# Nanobody variants against a helix-turn-helix protein

The target is a helix-turn-helix protein: MDYDKPLTKKQCELFAFMLKQKRIVNKVTLKELGSKLGYSIATISNWENLKSAPDLYNVEDVATYFNLPLNVFIGEG

The starting nanobody, numbered sequentially along its chain: EVQLLESGGGEVQPGGSLRLSCAASGFSISNYWMSWYRQAPGKQREWVSTILTGGSLYYAESVKGRFTISRDNAKNTLYLQMSSLRAEDTAVYYCAAILDTSGSDSEDYEGPEAYWGQGTLVTVKP

Here is the predicted structure of the unmutated complex.
Amino acid sequence: MDYDKPLTKKQCELFAFMLKQKRIVNKVTLKELGSKLGYSIATISNWENLKSAPDLYNVEDVATYFNLPLNVFIGEG
Amino acid sequence: EVQLLESGGGEVQPGGSLRLSCAASGFSISNYWMSWYRQAPGKQREWVSTILTGGSLYYAESVKGRFTISRDNAKNTLYLQMSSLRAEDTAVYYCAAILDTSGSDSEDYEGPEAYWGQGTLVTVKP
């Protein structure tokens, strides 16, 4: 696992969609998720709106929060 | 006033094909991330496929190469073409719409909105 490799554009798009839909389905606000994971509301919103790219540590935190494997959020390639 | 109405479900033999439709009313699907989900008896609802507003297509690994998502904005309708169906594809299939806020600068958006259809049953005989 290469945590220093930047995510591709396609991985970022899938992450943005999966993050938003998992938040909505589980009725989790940006504030609640940010409070649990140590991210600002703006940080999470920027991921969802493709204004910034997460790194693999960010993706892992989100995947762990929802108790799902990483490939749900960024695919297997 | 807002509705997503799925249709096209039914009974099919393994290896068969079905095409699901989801007609939207009360809003335009062109501004939404449109998705299919499914829920088998006794299981959690599972994401199947999504088409983004820009046209990018994404599929769950379990359906890649067998299912094709598409939409027709003029008919305000989302489609799922299913082929090579297997018994494990048996489920109620749901259409969902999530508002696309990408490109928006508003952090005052109080939360994304999602709309769900009532579902259409797909049964693949063993």
């Amino acid at each position: 696992m290469d945590y220093d490799k930047p995510l591709t554009k396609k991985q970022c798009e899938l992450f943005a969609f999966m993050l938003k839909q998992k938040r909505i389905v589980n009725k989790v606000t940006l504030k609640e998720l940010g409070s649990k994971l140590g991210y600002s509301i703006a940080t999470i919103s920027n991921w969802e709106n493709l204004k910034s790219a997460p790194d693999l540590y960010n993706v892992e935190d989100v995947a762990t929060y929802f108790n799902l494997p990483l490939n749900v959020f960024i695919g297997e390639g | 006033e807002v509705q997503l109405l799925e249709s096209g479900g039914g009974e099919v033999q393994p290896g068969g094909s079905l095409r699901l439709s989801c007609a939207a009313s009360g809003f335009s699907i062109s501004n939404y991330w449109m998705s299919w989900y499914r829920q088998a008896p006794g299981k959690q609802r599972e994401w199947v496929s999504t088409i983004l507003t820009g046209g990018s297509l994404y599929y769950a690994e379990s359906v890649k190469g067998r299912f094709t998502i598409s939409r027709d904005n003029a008919k305000n309708t989302l489609y799922l073409q299913m082929s090579s169906l297997r018994a494990e594809d048996t489920a109620v299939y749901y259409c969902a719409a999530i508002l696309d806020t990408s490109g928006s600068d508003s952090e005052d958006y109080e939360g994304p909105e999602a709309y769900w259809g009532q579902g259409t049953l797909v049964t693949v005989k063993p």

Every structure and binding outcome described here comes from computation, not from experiment.

## P112D

The starting design is the first template. Its CDR3 proline P112, which only grazes target I24, becomes aspartate. Predicted binding is improved, and this variant becomes the template.

D112 forms a salt bridge with target R23 and rests against I24, while binder Y58 gains a hydrogen bond to the backbone of target K10. Placing a negative charge beside the arginine probably explains the gain.

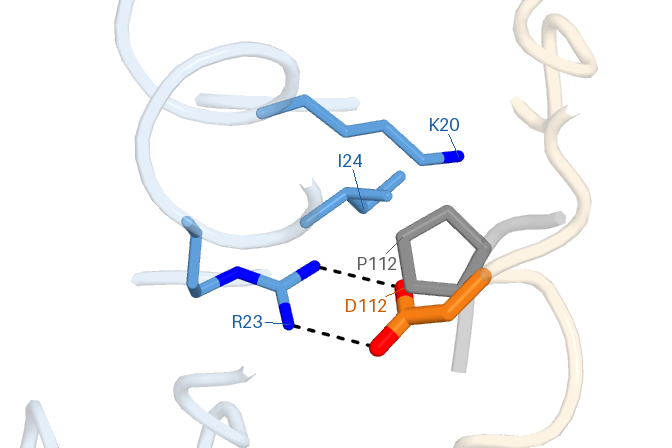
P112D, with the old side chain in gray, the new one in orange, and target K20, R23 and I24 in blue. These views use one predicted model apiece and draw its polar contacts as dashes; the discussion ignores those that don't recur across predictions.

## Y58Q

Glutamine replaces Y58 in CDR2, which lies against target K10 and L14 and hydrogen-bonds to E13 and the K10 backbone. The mutation reduces predicted binding, so the template keeps its tyrosine.

Q58 touches target F17 instead, the nanobody shifts, and binder L52 and S56 lose contact with target E13. A smaller, polar side chain seems a poor substitute for the ring covering L14.

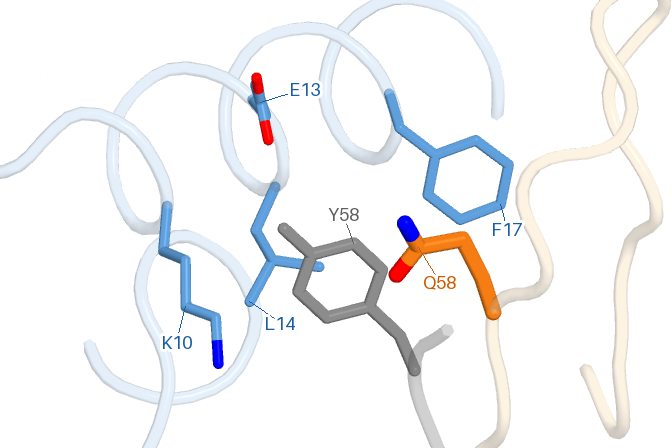
Y58Q beside target K10, E13, L14 and F17.

## E107Y and Y109S

In CDR3, E107, which brushes target A42, becomes tyrosine, and Y109, which sits against target L30 and I41, becomes serine. Together they improve predicted binding, and both enter the template.

Y107 lies across target I41, A42 and S45, while S109 has no lasting contact. The backbones of binder G103 and S104 gain hydrogen bonds to target N49, though binder S102 stops packing there. Relocating the aromatic ring may let the loop settle better, but neither mutation is tested alone.

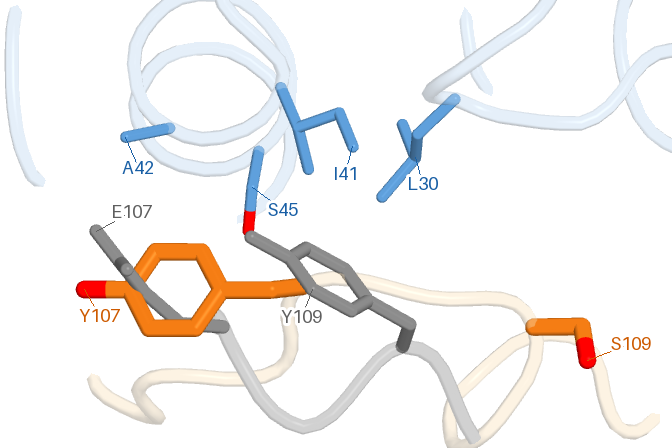
E107Y and Y109S with target L30, I41, A42 and S45.

## Y58L and S106N

Leucine replaces binder Y58, which touches target L14 and hydrogen-bonds to E13 and the K10 backbone. Asparagine replaces S106 in CDR3, which skims target S45 and N49. Predicted binding is greatly improved, and the pair is carried forward.

L58 nestles against target E13, L14 and F17, whereas N106 only brushes S45. Binder W47 now reaches target L14, and the backbones of binder L57 and S102 bond to target K10 and N49 respectively, although binder G103 loses its bond. A snug hydrophobic fit for leucine is a plausible cause, but a contribution from S106N cannot be excluded.

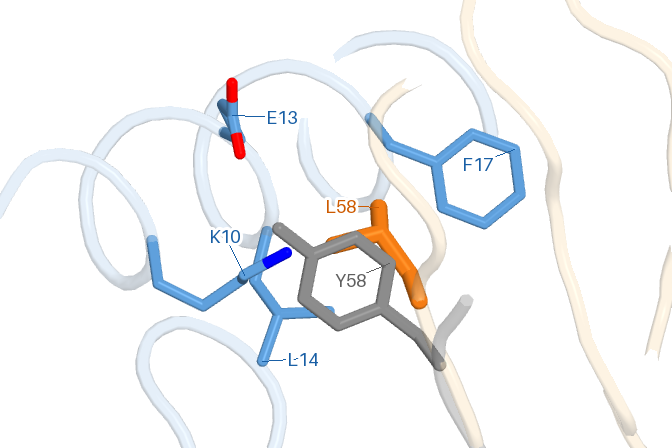
Y58L among target K10, E13, L14 and F17.

## L58I and T101I

Isoleucine replaces both binder L58, seated against target E13, L14 and F17, and T101 in CDR3, which hydrogen-bonds to target K20 and N49. Predicted binding is greatly reduced, and the template stands.

The nanobody cannot be placed reliably, so the new contacts are unknown. Isoleucine lacks threonine's hydroxyl and branches closer to the backbone than leucine, and either difference could matter.

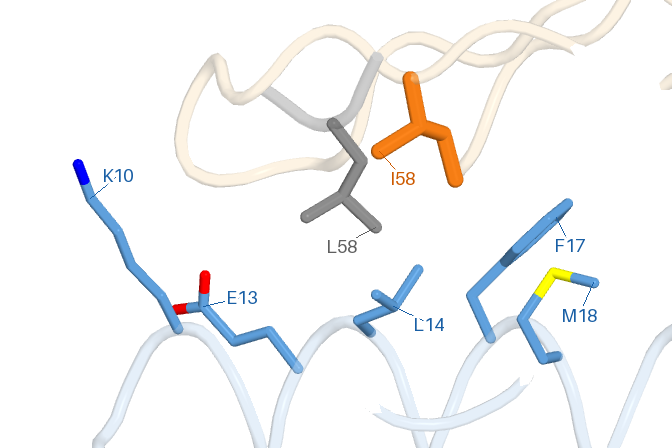
L58I with target K10, E13, L14, F17 and M18.

## S102R and G111D

S102 in CDR3, which touches target N49 and bonds through its backbone to N49 and K51, becomes arginine. Binder G111, whose backbone bonds to target K20, becomes aspartate. The result is a large reduction in predicted binding, and neither mutation is kept.

R102 leans on target N49 and L50 without the backbone bonds, D111 makes no stable contact, and the nanobody moves. A bulky arginine or the loss of a flexible glycine might distort the loop.

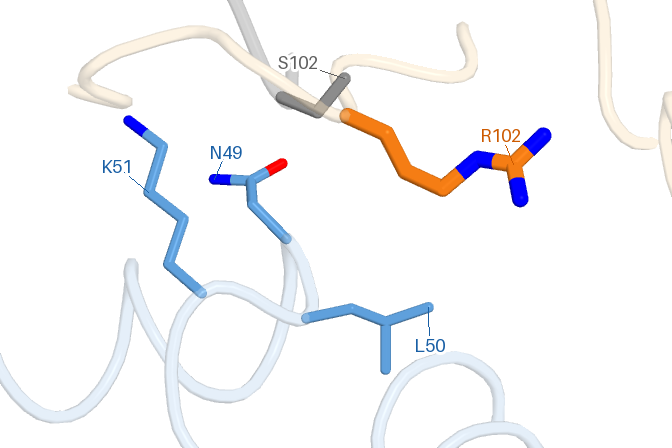
S102R near target N49, L50 and K51.

## N31K and S102R

Here lysine replaces N31 in CDR1, which has no persistent target contact, while arginine again replaces binder S102, the partner of target N49 and K51. Predicted binding is sharply reduced, and the variant is set aside.

K31 stays unengaged. R102 touches target N49 and L50 and keeps the backbone bond to N49, but not to K51. Binder W33, W47 and L52 also lose some of their original packing. Being at the interface, arginine is the likelier cause, though it is not isolated.

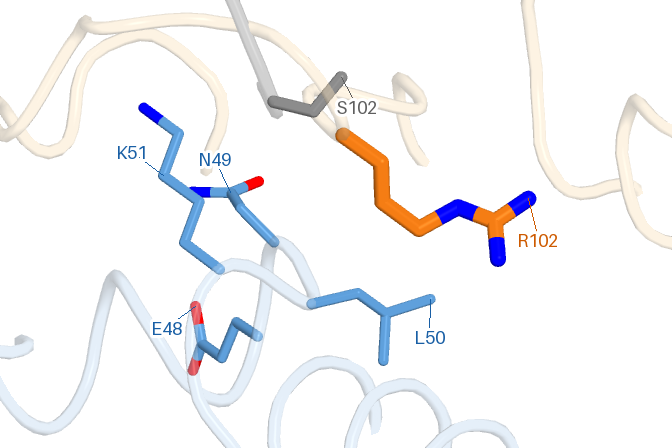
S102R with target E48, N49, L50 and K51.

## L57Y

L57 in CDR2, whose backbone hydrogen-bonds to target K10, becomes tyrosine. This reduces predicted binding, so leucine stays.

Y57 has no lasting contact with the target. Since the lost bond involves the backbone, the larger ring may act indirectly by changing how this stretch of CDR2 sits.

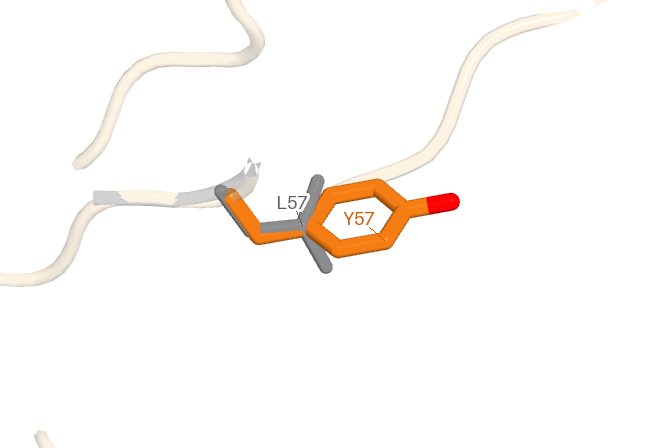
L57Y, with the old binder overlaid on the new pose.

## W33I

Isoleucine replaces W33 in CDR1, whose ring covers target A16, F17 and K20. Predicted binding is essentially unchanged, and the template retains tryptophan.

I33 touches only F17, and the backbone bonds from binder S102 to target K51 and binder G111 to target K20 disappear. The contacts do not explain why these losses cost so little; perhaps hydrophobic contact with F17 is this position's main contribution.

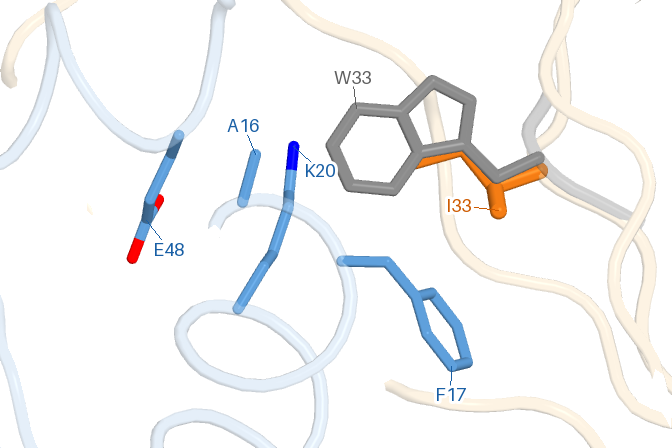
W33I beside target A16, F17, K20 and E48.

## T101L

Binder T101, hydrogen-bonded to target K20 and N49, changes to leucine. Predicted binding is greatly reduced, and threonine remains.

L101 only grazes those residues, and binder S102 loses its backbone bond to N49. This polar site appears to favor a small hydroxyl-bearing side chain, whose bonds a hydrocarbon cannot replace.

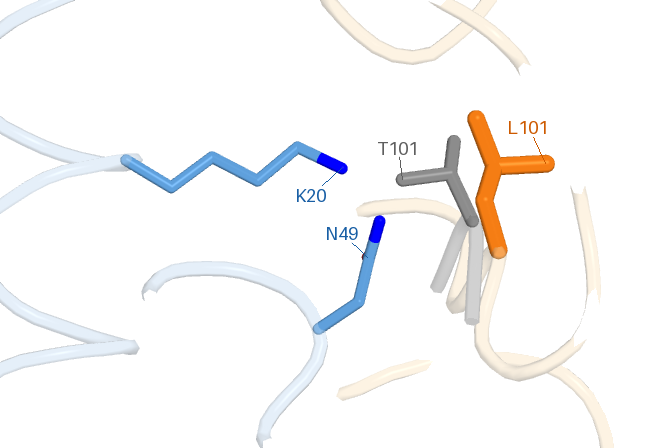
T101L with target K20 and N49.

## W33Y and D112Y

Tyrosine replaces both binder W33, which covers target A16, F17 and K20, and binder D112, which pairs with target R23 and touches I24. The combination strongly reduces predicted binding and is dropped.

Y33 keeps only F17, and Y112 holds no stable contact. The nanobody shifts, breaking the bonds from binder T101 to target N49 and binder G111 to target K20. Given the gain from P112D and the tolerance of W33I, the missing salt bridge is the stronger suspect, though this variant cannot separate the mutations.

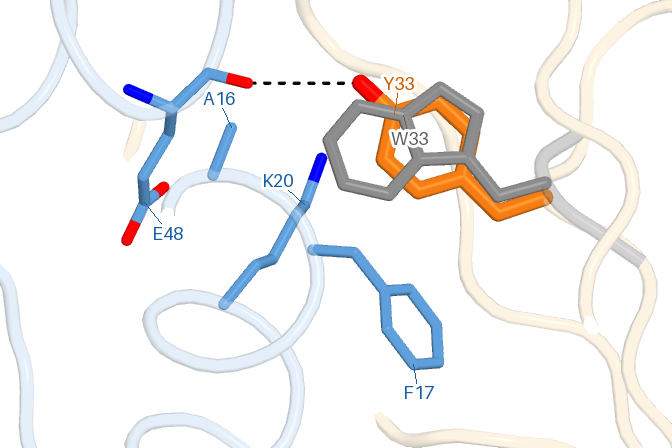
W33Y near target A16, F17, K20 and E48.

## L58A and T101L

Alanine replaces binder L58, which contacts target E13, L14 and F17, and leucine replaces binder T101, which bonds to target K20 and N49. Predicted binding is much reduced, leaving the template as it is.

No dependable model of the complex emerges. T101L is already very costly alone, so any further penalty from alanine's smaller hydrophobic surface is uncertain.

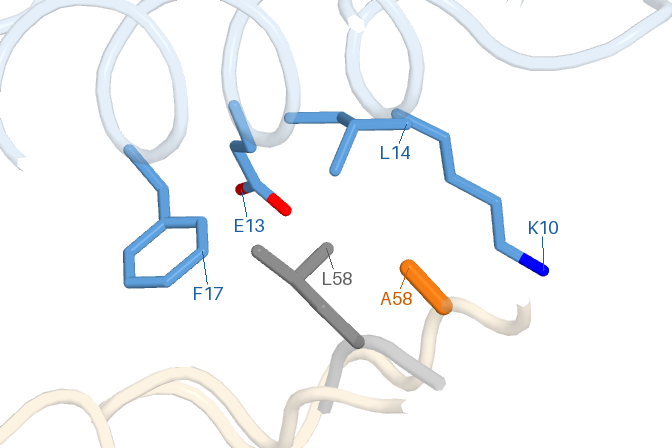
L58A with target K10, E13, L14 and F17.

## L58W

Binder L58, lying against target E13, L14 and F17, is enlarged to tryptophan. A large reduction in predicted binding follows, and leucine is retained.

W58 rests on target K10 and L14, no longer reaching E13 or F17. Despite some new contacts elsewhere, binder W47 loses target L14 and binder L57 loses its bond to target K10. The indole ring is probably too bulky for the space leucine fills.

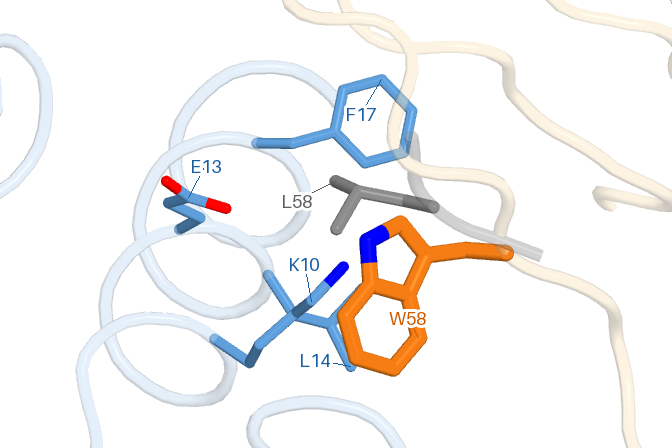
L58W among target K10, E13, L14 and F17.

## S56T

S56 in CDR2, which hydrogen-bonds to target E13, becomes threonine. Predicted binding is reduced, and the template keeps serine.

T56 hardly reaches E13, and packing rearranges around binder W33, Y37 and W47. The added methyl group may turn the hydroxyl away from its partner.

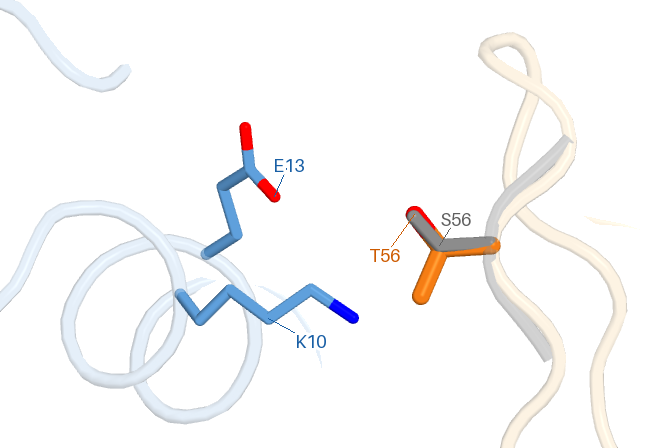
S56T near target K10 and E13, with the old binder overlaid on the new pose.

## L99D

Aspartate replaces L99 in CDR3, which bonds to target K20 through its backbone. The mutation greatly reduces predicted binding and is not adopted.

D99 preserves that bond, but binder T101, S102 and G111 lose theirs to target N49, K51 and K20 respectively. Leucine may therefore support the shape of CDR3 in a way that a charged side chain cannot.

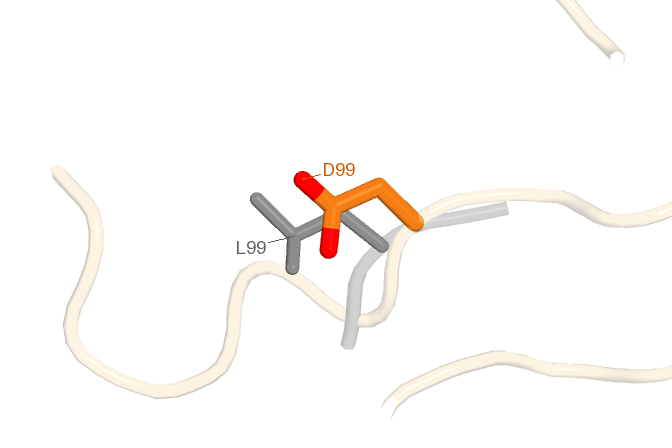
A close-up of L99D in the binder.

## L58E

Glutamate takes the place of binder L58 against target E13, L14 and F17. Predicted binding is strongly reduced, so the template is unaltered.

E58 contacts only L14. Binder W47 loses that residue, and binder Y37 loses its hydrogen bond to target Q21. A carboxylate is likely ill suited to a hydrophobic patch bordered by the acidic E13.

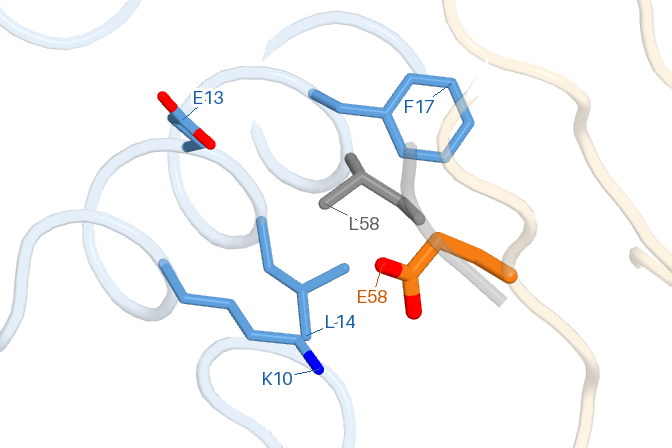
L58E beside target K10, E13, L14 and F17.

## S102R and N106D

Binder S102, backbone-bonded to target N49 and K51, becomes arginine, and binder N106, which skims target S45, becomes aspartate. With these mutations predicted binding is greatly reduced, and neither is carried forward.

R102 lies against target N49 and L50 without those bonds, and D106 is disengaged. The nanobody shifts, bringing binder D112 near the like-charged target E48. Every variant containing S102R fares poorly, which implicates arginine, although it always comes with another mutation.

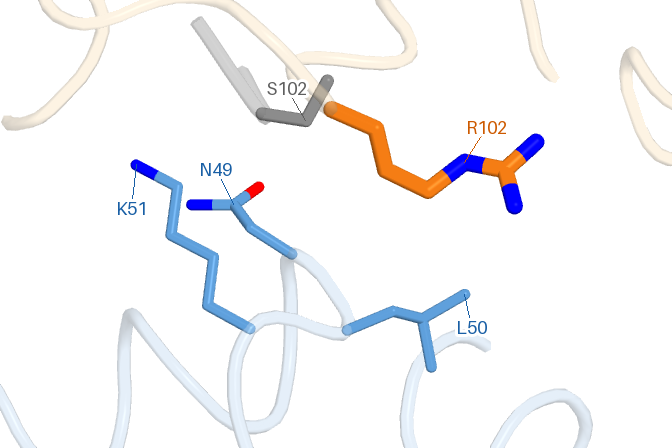
S102R beside target N49, L50 and K51.

## S102P and D105Y

Proline replaces binder S102, whose backbone bonds to target N49 and K51, and tyrosine replaces D105 in CDR3, which brushes K51. Predicted binding is sharply reduced, and the template holds.

Y105 reaches target I41, but P102 merely grazes N49, and binder T101 loses its bonds to target K20 and N49. Proline has no amide hydrogen and constrains the backbone, so it could disrupt this segment, though D105Y may share the blame.

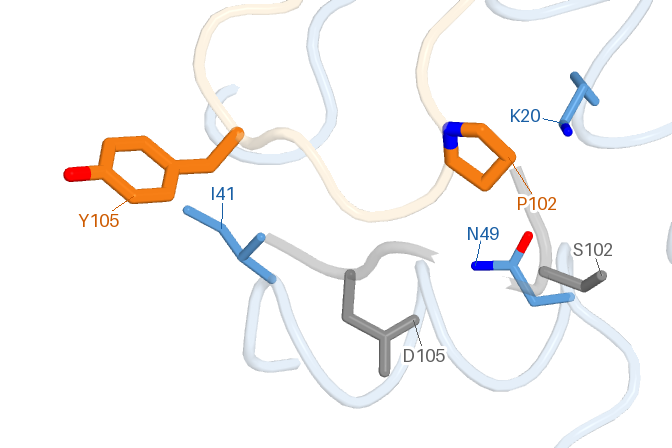
S102P and D105Y with target K20, I41 and N49, the old binder overlaid on the new pose.

## S104N

S104 in CDR3, which has no persistent target contact in this template, becomes asparagine. Predicted binding is reduced, and serine stays.

N104 lightly touches target K51, while binder G111 loses its backbone bond to target K20. The local contacts offer little explanation, though a change in loop shape is possible.

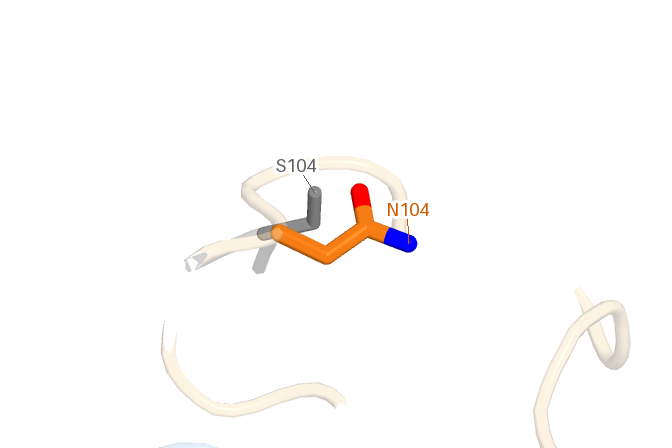
A close-up of S104N in the binder.

## The top-ranked design and what the target favors

The best design is the template formed by Y58L and S106N, which also carries P112D, E107Y and Y109S. Its predicted binding is greatly improved over the start, and its interface is modelled with confidence.

Its sequence: EVQLLESGGGEVQPGGSLRLSCAASGFSISNYWMSWYRQAPGKQREWVSTILTGGSLLYAESVKGRFTISRDNAKNTLYLQMSSLRAEDTAVYYCAAILDTSGSDNYDSEGDEAYWGQGTLVTVKP

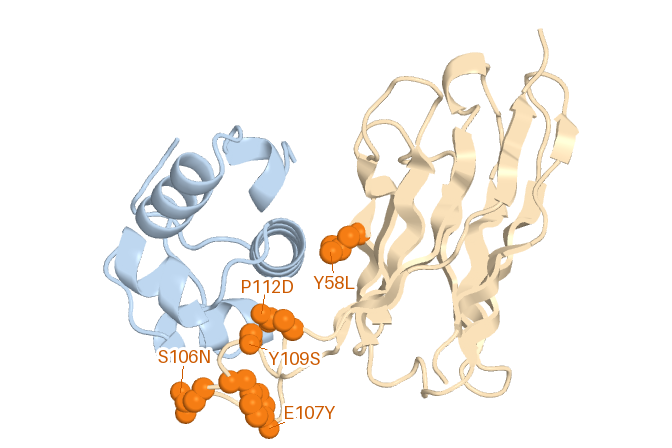
The final complex, with the target in pale blue, the binder in pale orange and side chains that differ from the start as orange spheres.

The predictions favor hydrophobic cover over target L14, F17 and M18, supplied by binder W33, W47, T50 and L58. Leucine fares best at position 58, where bulkier or acidic replacements are costly, while position 33 tolerates isoleucine. Nearby, binder S56 is preferred for bonding to target E13, and L57 for its backbone bond to target K10. Binder Y37 and I98 contact target Q21 but are not varied.

In CDR3, the predictions favor an aspartate at 112 facing target R23, a small hydroxyl-bearing residue at 101 between target K20 and N49, and a loop that keeps the backbone bonds of L99, S102 and G111. The Y107 and S109 pair is also favored, although Y107 is not among the final design's steady contacts. The models argue against aspartate at 99, larger hydrophobic residues at 101, asparagine at 104 and, on the evidence of paired mutations, arginine or proline at 102. Even where a residue meets the target only through its backbone, changing its side chain can reduce predicted binding.